Target: core-binding (CB) domain-containing protein from Xenorhabdus cabanillasii (the sequence may be one domain of it): MRAAELERNGVSTQNDTEDLTVGDLLHKYLNDPDLGGKAGKTKKYVLNMLLDSDLSKLTLSELSVSHIIEYCKQRRSTGITPSTINHDVSYLTSVLKSAKPIYNIDYVSNPAYEARPLLIQMG

Starting binder, a nanobody: QVQLQESGGGLVQAGGSLRLSCAASERTSSIISMGWFRQAPGREREFLAQIYRRAGDTYYAESVKDRTTISRDNAKNTVYLEMNNLNADDTGIYFCAAAERYRRLEGGNADYWGQGTQVTVSS

Structure prediction before any mutation:
Amino acid sequence: MRAAELERNGVSTQNDTEDLTVGDLLHKYLNDPDLGGKAGKTKKYVLNMLLDSDLSKLTLSELSVSHIIEYCKQRRSTGITPSTINHDVSYLTSVLKSAKPIYNIDYVSNPAYEARPLLIQMG
Amino acid sequence: QVQLQESGGGLVQAGGSLRLSCAASERTSSIISMGWFRQAPGREREFLAQIYRRAGDTYYAESVKDRTTISRDNAKNTVYLEMNNLNADDTGIYFCAAAERYRRLEGGNADYWGQGTQVTVSS
Repeated sequence: MRAAELERNGVSTQNDTEDLTVGDLLHKYLNDPDLGGKAGKTKKYVLNMLLDSDLSKLTLSELSVSHIIEYCKQRRSTGITPSTINHDVSYLTSVLKSAKPIYNIDYVSNPAYEARPLLIQMG
Repeated sequence: QVQLQESGGGLVQAGGSLRLSCAASERTSSIISMGWFRQAPGREREFLAQIYRRAGDTYYAESVKDRTTISRDNAKNTVYLEMNNLNADDTGIYFCAAAERYRRLEGGNADYWGQGTQVTVSS
């Protein structure tokens, strides 16, 4: 169907990004032989931990900076260092960046990236 | 509490096909994946297929992958199993399974199981 015809008819070409979760994207990334498949042991461990977390159940459109901050506070309360937590969040940043260019998911936000300056300021 | 209800079992002639369905209860929005297992008399349960509900990714046991298809209808909270070219070794109880976490069902780590439906292949 031609682009002009779609626009005239008001048809959205938006994917089902509102249905896809953070976990769906993490799973795709982890099973990607060129991305997650090449990841080092530490990165795979962190991404699988995120996959098992409550963050993974949020849809991509629901994921916010406050969700990232809350997750990090809970991790901090178990004794994990701020440096380790900030490093873990950077792995999530990479996964969120892959959504549009690699998997053609209509999602370009990156709450994990946006959260990092705040996490550094908080210690 | 998720409840799984299988249907479509029964008597099938050798060389024929089976088509099973498994409906999940309405409180299943937390279901990440669903799949199928089977158990022949005196044998351990055998993984057949798994589908990720939102992303649609599928995984199959090597022994059946060339004649088996798993699919889903998310509006009905239902998954389907089609298996062709049946033989006597396909006789058994077929179980629906579901998981609320991102994990491969192949290890038998489902959160919910159906009661099973008998499939009997006659020659």

Every structure and every binding outcome below is computed from models of the target and binder together, not measured in a laboratory.

### Tyr59→Gln/Tyr102→Ser

Q: Residues are numbered straight along each chain. The binder's Tyr59, in the CDR2 loop, only grazes the target's His27 and Asn31. Its Tyr102, in CDR3, packs against the target's Gly23, Asp24, His27 and Leu51, and hydrogen-bonds with Thr21, Asp24 and Asp24's backbone. Tighter or looser binding after Tyr59→Gln/Tyr102→Ser?

A: Looser, by a large predicted margin, so the starting design remains the current lead. The model finds no placement it trusts, which leaves no new contacts to read. Both mutations remove an aromatic ring, and Ser102 is also far smaller than tyrosine, so lost packing is a likely reason. The pair can't be split into separate effects.

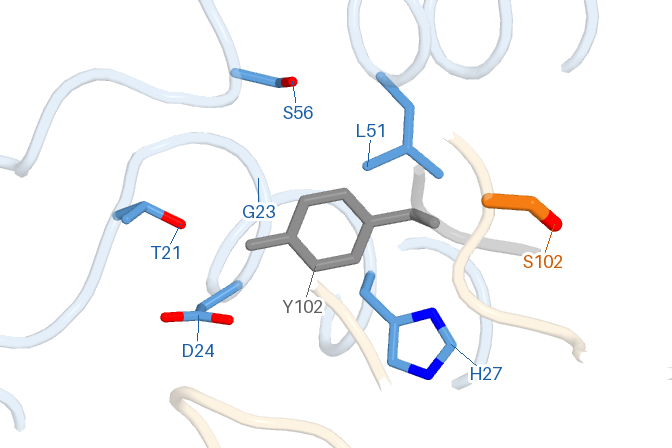
Close-up of Tyr102→Ser near the target's Thr21, Asp24, His27 and Leu51, with the old side chain gray, the new one orange and the target's residues blue. Each close-up shows one of several predicted models, with close polar atoms joined by dashes; only those that persist from model to model count as bonds in the text.

### Tyr102→Ile/Arg104→Glu

Q: Tyr102 is mutated again, with the same contacts at stake. The binder's Arg104, also in CDR3, hydrogen-bonds with the target's Asn31. Describe how the Tyr102→Ile/Arg104→Glu design binds the target compared with the current lead.

A: It is predicted to bind far more weakly, and the lead stays as it is. Once more the modelled position can't be relied on. Isoleucine is greasy but has no polar group to replace tyrosine's hydrogen bonds, while Glu104 reverses a charge. Either could contribute, and this design doesn't say which matters more.

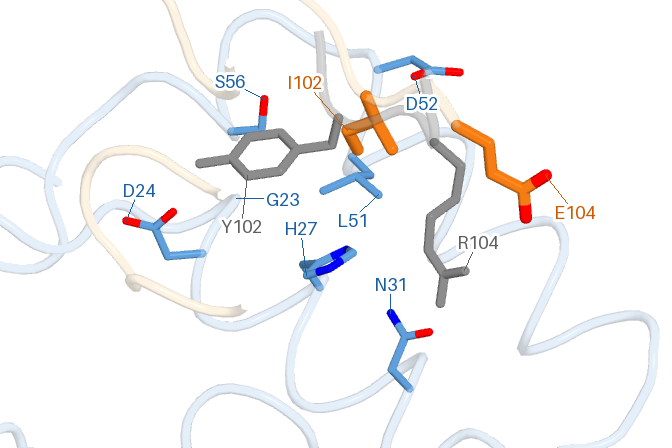
Close-up of Tyr102→Ile and Arg104→Glu near the target's Asp24, His27, Asn31 and Leu51.

### Tyr52→Met

Q: The binder's Tyr52, in CDR2, packs on the target's His27, which lies in a helix. How would Tyr52→Met change the binder's engagement with the target?

A: It strengthens engagement, according to the prediction, and this design becomes the current lead. Met52 still packs on His27. Around it, the binder's Asp57 now packs on Lys28 as well as pairing with its charge, Tyr59 packs on Asn31, and Arg103 forms a salt bridge with Asp52. Methionine is flexible and hydrophobic, so it probably keeps the useful packing without needing a ring, while the neighbours gain contacts.

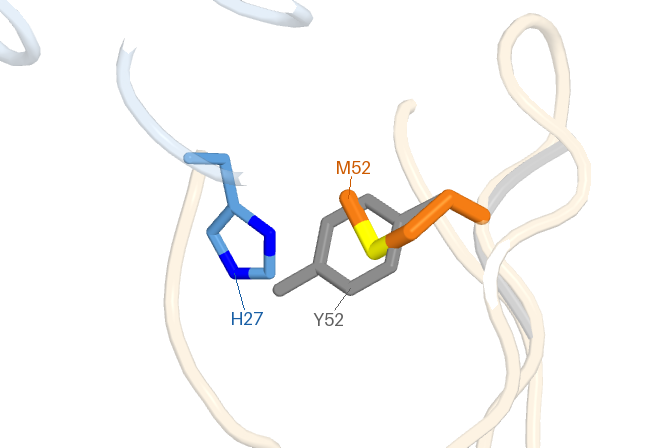
Close-up of Tyr52→Met beside the target's His27.

### Arg101→Gly/Tyr102→His

Q: In the current lead, the binder's Arg101 in CDR3 forms a salt bridge with the target's Asp52. Tyr102 packs on Gly23, Asp24, His27 and Leu51 and hydrogen-bonds with Thr21 and Asp24. Tighter or looser binding after Arg101→Gly/Tyr102→His?

A: Tighter, the model predicts, and the design is carried forward as the new lead. Gly101 touches nothing steadily, and Arg103 loses its own salt bridge with Asp52. His102 packs on Gly23, His27 and Leu51 and hydrogen-bonds with Asp24, including its backbone. The binder shifts, bringing Arg53 into a salt bridge with the target's Glu18 and Arg54 into packing against it. Histidine is smaller than tyrosine yet still aromatic and polar, which may be why it suits this spot. The share owed to Gly101 is unknown.

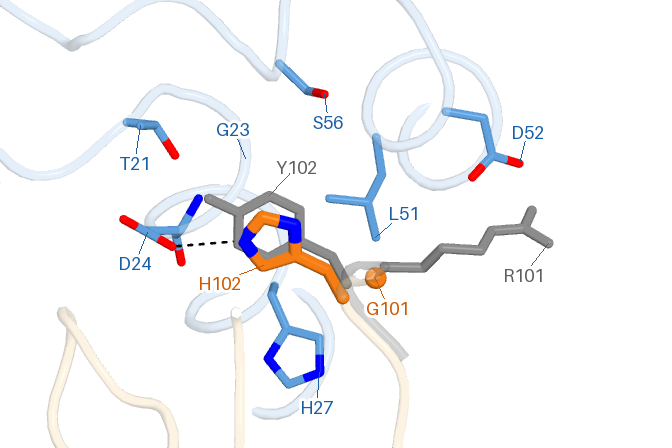
Close-up of Arg101→Gly and Tyr102→His near the target's Thr21, Asp24, His27, Leu51 and Asp52.

### Arg54→Gly/Arg104→Lys

Q: The binder's Arg54, in CDR2, now packs on the target's Glu18 and Asp24 and forms a salt bridge with Asp24. Arg104 packs on and hydrogen-bonds with Asn31. Describe how the Arg54→Gly/Arg104→Lys design binds the target compared with the current lead.

A: It is expected to bind much more weakly, so it is set aside. No dependable arrangement emerges from the model. Lys104 keeps the positive charge, whereas Gly54 gives up both charge and side chain beside two acidic target residues. That makes Gly54 the more obvious suspect, though the two mutations are never separated.

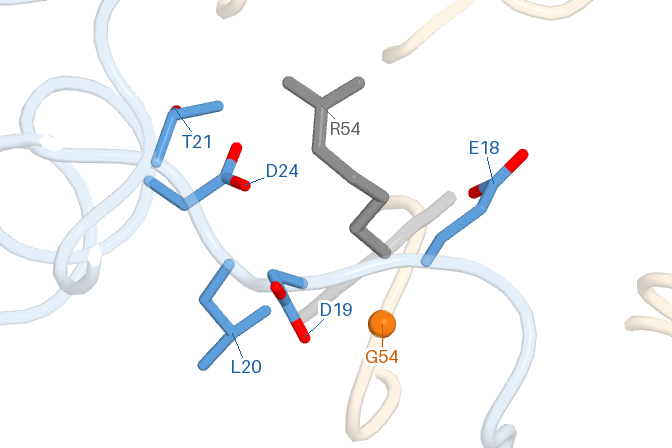
Close-up of Arg54→Gly near the target's Glu18, Asp19, Leu20, Thr21 and Asp24.

### Arg54→His/Asp57→Tyr

Q: Arg54 has the same contacts with Glu18 and Asp24. The binder's Asp57, also in CDR2, packs on the target's Lys28 and forms a salt bridge with it. How would Arg54→His/Asp57→Tyr change the binder's engagement with the target?

A: It weakens engagement greatly, by prediction, and the lead is unchanged. The new side chains can't be placed with confidence. Histidine is shorter than arginine and often uncharged, and tyrosine can't replace aspartate's negative charge opposite Lys28. Two charge pairings are therefore put at risk together, a plausible reason for the fall.

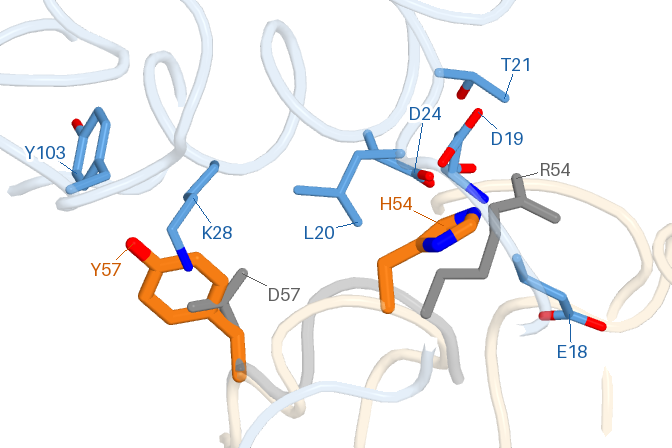
Close-up of Arg54→His and Asp57→Tyr near the target's Glu18, Asp24, Lys28 and Tyr103.

### Arg53→His/Arg54→Leu

Q: These neighbours in the binder's CDR2 both face acidic target residues: Arg53 forms a salt bridge with Glu18, while Arg54 packs on Glu18 and Asp24 and pairs with Asp24's charge. Tighter or looser binding after Arg53→His/Arg54→Leu?

A: Looser, and by a wide predicted margin; the current lead holds. The model is too unsure of the complex for any replacement contacts to be listed. Leucine has no charge to offer Asp24, and histidine is a weaker stand-in for arginine beside Glu18. Lost charge attraction fits the result, without showing which position counts for more.

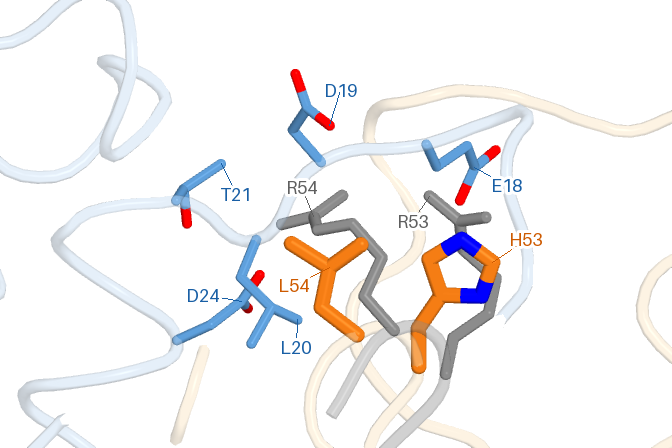
Close-up of Arg53→His and Arg54→Leu near the target's Glu18, Asp19, Thr21 and Asp24.

### Arg54→Tyr/Asp57→Pro

Q: The same two charged CDR2 residues are at stake: Arg54 with the target's Glu18 and Asp24, and Asp57 with Lys28. Describe how the Arg54→Tyr/Asp57→Pro design binds the target compared with the current lead.

A: It binds far more weakly in the prediction, and the lead does not change. Where the binder would sit is left unresolved. Tyr54 is large enough to pack but carries no positive charge, and Pro57 can't form a salt bridge with Lys28. Proline also stiffens a loop, so the damage may go beyond the lost charge.

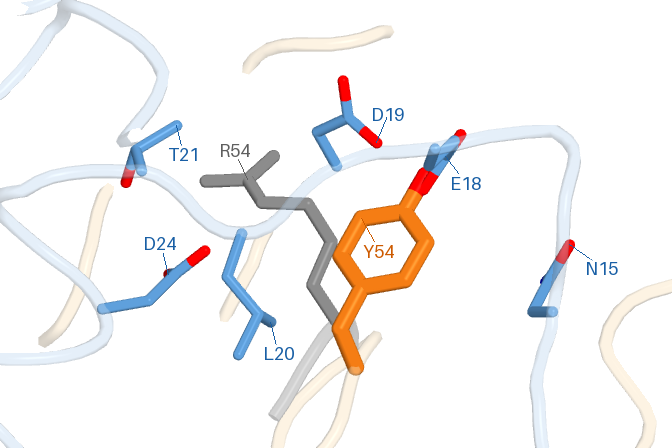
Close-up of Arg54→Tyr near the target's Asn15, Glu18, Leu20, Thr21 and Asp24.

### Arg54→Asp/Tyr59→Gln

Q: Arg54 still pairs with the target's Asp24 and packs on Glu18. Tyr59, in the same binder loop, now packs on His27 and Asn31. How would Arg54→Asp/Tyr59→Gln change the binder's engagement with the target?

A: It weakens engagement severely, as modelled, and the lead remains in place. There is no trustworthy pose to inspect. Asp54 would set a negative charge near the target's own Glu18 and Asp24, where repulsion is likely. Gln59 loses an aromatic ring as well, so the blame can't be given to one mutation alone.

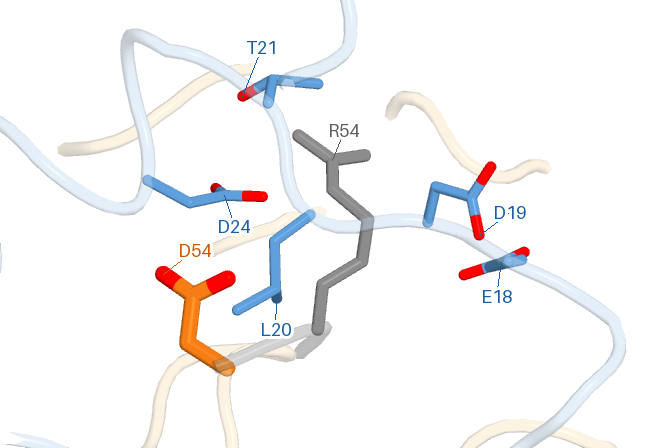
Close-up of Arg54→Asp near the target's Glu18, Asp19, Leu20, Thr21 and Asp24.

### Glu106→Leu

Q: The binder's Glu106 lies in CDR3 but has no steady contact with the target. Tighter or looser binding after Glu106→Leu?

A: Looser, with a large predicted drop, so the current lead is kept. This is a single mutation, so the drop belongs to it, yet no lost target contact explains it. The model also gives no firm placement. Swapping a charged side chain for a greasy one may disturb the CDR3 loop itself, but that is only a guess.

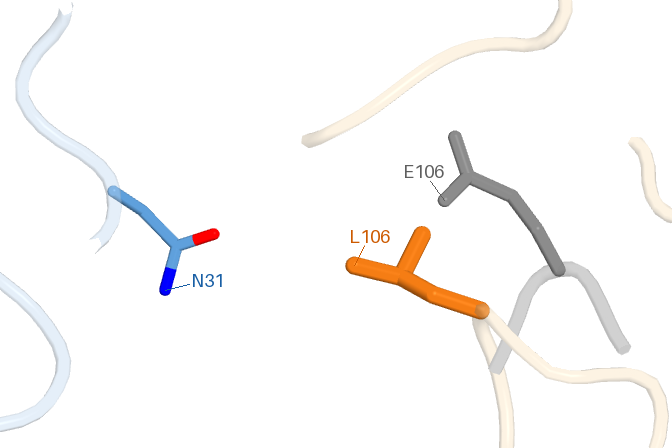
Close-up of Glu106→Leu, with the target's Asn31 drawn.

### Arg54→Leu/His102→Phe

Q: Arg54 packs on the target's Glu18 and Asp24 and pairs with Asp24. His102 packs on Gly23, His27 and Leu51 and hydrogen-bonds with Asp24's side chain and backbone. Describe how the Arg54→Leu/His102→Phe design binds the target compared with the current lead.

A: It is predicted to bind more weakly, and the lead stands. This time the contacts can be read. Leu54 packs on the target's Leu20, Lys28 and Ile105, and Phe102 packs on Gly23, Asp24, His27 and Leu51. The binder shifts: Arg53 trades its salt bridge with Glu18 for one with Asp24, and Gly56's backbone hydrogen-bonds with Lys28, but Asp57 loses its salt bridge with Lys28 and Tyr59 its packing on Asn31. Good packing survives while polar contacts are lost, which suggests that grease alone is not enough here.

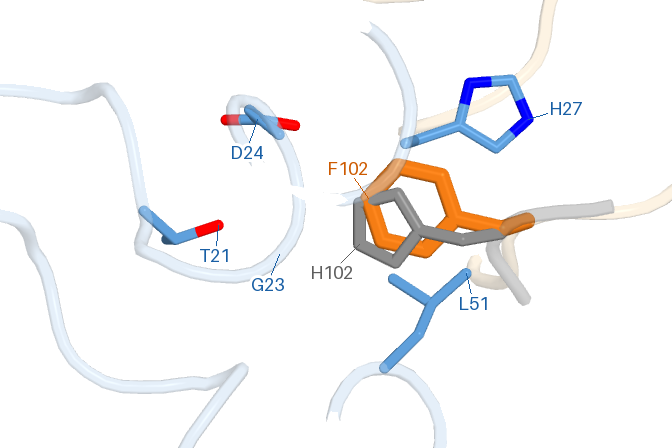
Close-up of His102→Phe near the target's Thr21, Gly23, Asp24, His27 and Leu51.

### Asn109→Gly

Q: The binder's Asn109, further along CDR3, makes no steady contact with the target. How would Asn109→Gly change the binder's engagement with the target?

A: It weakens engagement a great deal, the prediction says, and the lead is retained. Direct contacts can't account for this, since there were none to lose, and the modelled complex is too uncertain to offer others. Glycine makes a chain more flexible, so a less settled CDR3 is one possible cause.

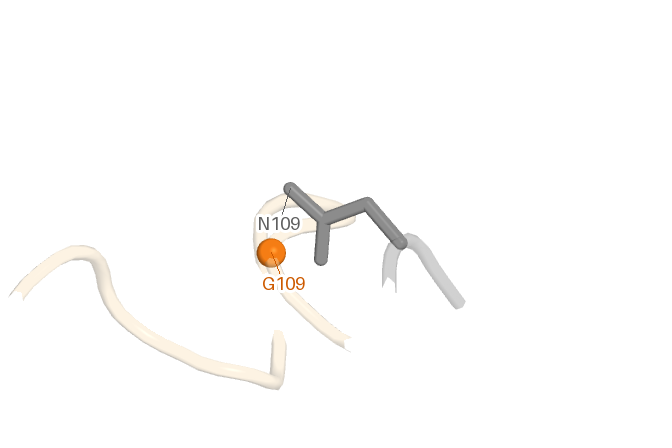
Close-up of Asn109→Gly, with no target residue close enough to be drawn.

### Ala55→Ser/Arg104→Lys

Q: The binder's Ala55, in CDR2, makes only slight contact with the target's Leu20 and Lys28. Arg104 packs on and hydrogen-bonds with Asn31. Tighter or looser binding after Ala55→Ser/Arg104→Lys?

A: Looser, and predicted to be so by a large margin; nothing is carried forward. Both mutations look mild, since serine is only a little bigger than alanine and lysine keeps arginine's charge. With no reliable pose, the contacts don't explain so large a fall. Lysine can't copy all of arginine's hydrogen bonding, which may be part of it.

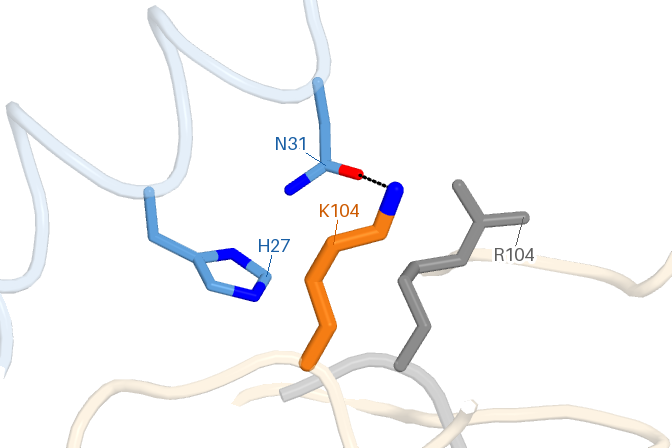
Close-up of Arg104→Lys near the target's His27 and Asn31.

### Ile32→Val/Arg104→Asp

Q: The binder's Ile32, in CDR1, has no steady target contact. Arg104 again packs on and hydrogen-bonds with Asn31. Describe how the Ile32→Val/Arg104→Asp design binds the target compared with the current lead.

A: It binds more tightly, by prediction, and takes over as the current lead. Val32 still touches nothing steadily, while Asp104 hydrogen-bonds with the target's His27. As the binder shifts, Arg54 gives up its salt bridge with Asp24 and its packing on Glu18, and Arg53 its salt bridge with Glu18. In return, Arg54 hydrogen-bonds with Asp19's backbone and packs on Thr21, and His102 hydrogen-bonds with Thr21. A short acidic side chain probably suits His27, though the role of Val32 is not isolated.

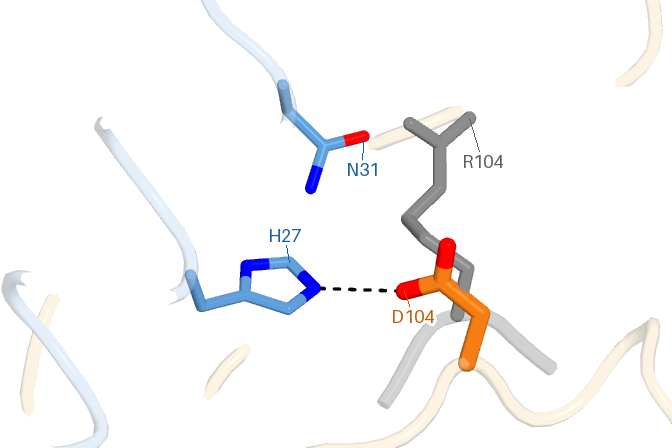
Close-up of Arg104→Asp near the target's His27 and Asn31.

### Asp111→Asn

Q: The binder's Asp111, late in CDR3, has no steady contact with the target. How would Asp111→Asn change the binder's engagement with the target?

A: It weakens engagement, in the model's estimate, and the lead is not replaced. Asn111 makes no target contact either, but the binder shifts. His102 gains packing on His27 and loses its hydrogen bond with Thr21 and its packing on Asp24. Asparagine is close to aspartate in size but uncharged, so the missing charge may act indirectly, through the loop.

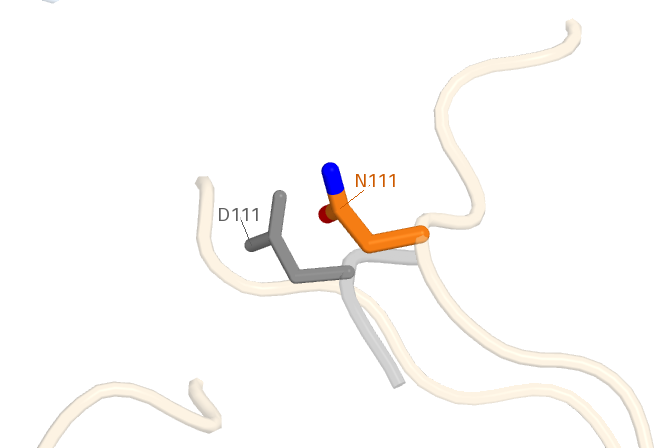
Close-up of Asp111→Asn, with no target residue close enough to be drawn.

### Ala55→Leu/Arg103→Thr

Q: Ala55 only brushes the target's Leu20 and Lys28. The binder's Arg103, in CDR3, packs on Asn48 and forms a salt bridge with Asp52. Tighter or looser binding after Ala55→Leu/Arg103→Thr?

A: Looser, as predicted, and the lead keeps its place. Leu55 gains real packing on Leu20, Asp24 and Lys28, but Thr103 has no steady contact, and the binder sits differently. Threonine is short and uncharged, so it can't replace the salt bridge with Asp52. The extra packing at 55 evidently doesn't make up the difference, though its bulk may also be what moves the binder.

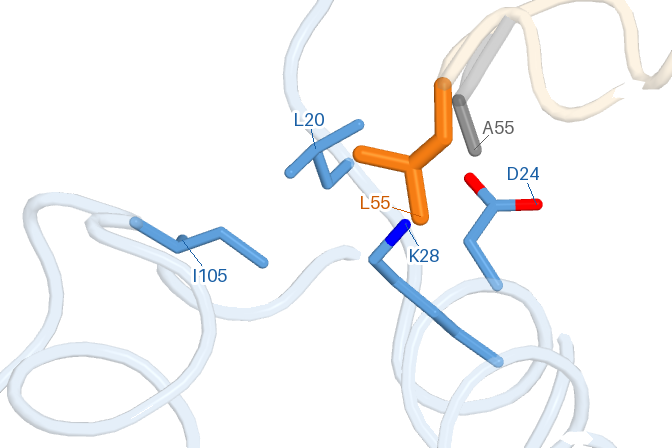
Close-up of Ala55→Leu near the target's Leu20, Asp24, Lys28 and Ile105.

### Ser33→Ala/Glu106→Leu

Q: Neither the binder's Ser33, in CDR1, nor its Glu106, in CDR3, has a steady contact with the target. Describe how the Ser33→Ala/Glu106→Leu design binds the target compared with the current lead.

A: It is predicted to bind far more weakly, and the lead goes on unchanged. Ala33 still touches nothing, Leu106 makes only faint contact with His27 and Asn31, and the binder takes up a different position. An exposed greasy side chain at 106 may favour that other position. Ser33→Ala is not tested alone.

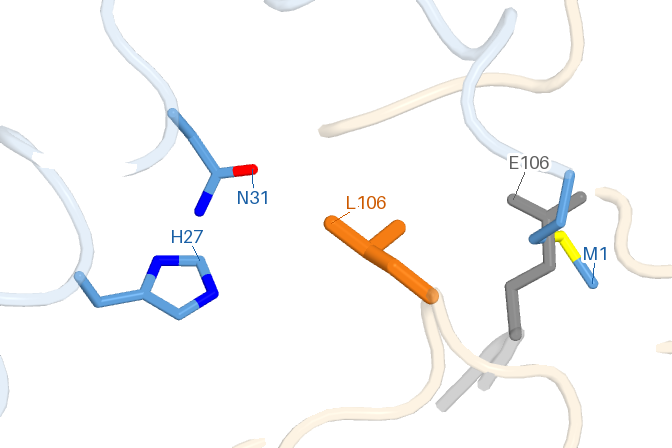
Close-up of Glu106→Leu near the target's Met1, His27 and Asn31.

### Arg53→Trp/Glu106→Leu

Q: In the current lead, the binder's Arg53 no longer has a steady target contact, and Glu106 has none. How would Arg53→Trp/Glu106→Leu change the binder's engagement with the target?

A: It weakens engagement, by prediction, and the lead survives. Neither new side chain holds on to the target. The binder shifts: Arg54 regains its salt bridge with Asp24 but loses Asp19's backbone and Thr21, while His102 packs on His27 but loses its hydrogen bond with Thr21. Arg103 adds packing on Leu51. Trading charged side chains for bulky or greasy ones probably disturbs the pose indirectly.

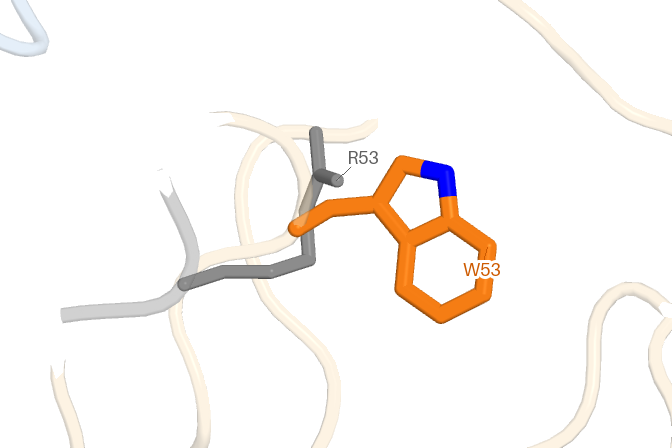
Close-up of Arg53→Trp, with no target residue close enough to be drawn.

### The best design

The best design overall is the one that introduces Ile32→Val/Arg104→Asp, on top of Tyr52→Met and Arg101→Gly/Tyr102→His. It is predicted to bind far more tightly than the starting design, with moderate confidence in its modelled interface.

Final sequence: QVQLQESGGGLVQAGGSLRLSCAASERTSSIVSMGWFRQAPGREREFLAQIMRRAGDTYYAESVKDRTTISRDNAKNTVYLEMNNLNADDTGIYFCAAAEGHRDLEGGNADYWGQGTQVTVSS

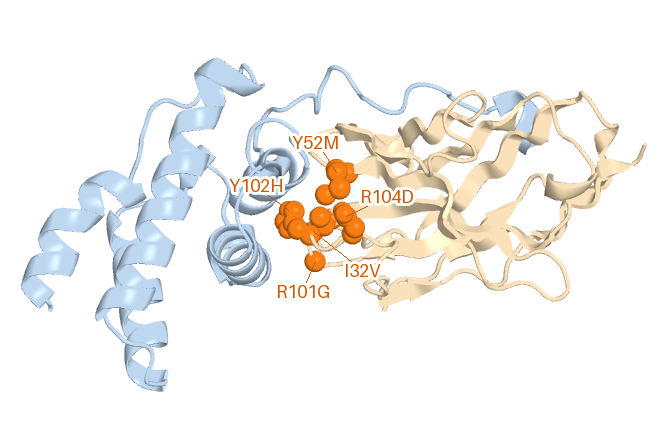
The whole final complex, with the target pale blue, the binder pale orange and the side chains that differ from the start shown as orange spheres.

### What this target wants from a binder

The predictions favor a binder whose CDR2 and CDR3 loops match the target's mix of acidic, basic and histidine side chains.

At 52, a flexible hydrophobic residue is favored: methionine against His27 is the clearest gain, because it is tested alone. At 54, arginine looks hard to replace. Glycine, histidine, leucine, tyrosine and aspartate all accompany losses, though always beside a second mutation. Asp57 suits Lys28, and Tyr59 suits His27 and Asn31; their replacements also fail only in pairs.

At 102, the predictions favor a side chain that is both aromatic and polar, able to pack near His27 and Leu51 while hydrogen-bonding with Asp24 or Thr21. Histidine arrives with a gain, while serine, isoleucine and phenylalanine come with losses. At 104, aspartate near His27 is favored over arginine, with Val32's share unknown. Glutamate fails there, but alongside Ile102, so acidity alone can't be judged. Arg103 can pair with Asp52, although one improved design manages without that bond.

What to avoid is trading charge for grease, or assuming that a residue without contacts is free to change. Glu106→Leu, Asn109→Gly and Asp111→Asn each lower predicted binding on their own, so the predictions favor leaving those CDR3 positions alone.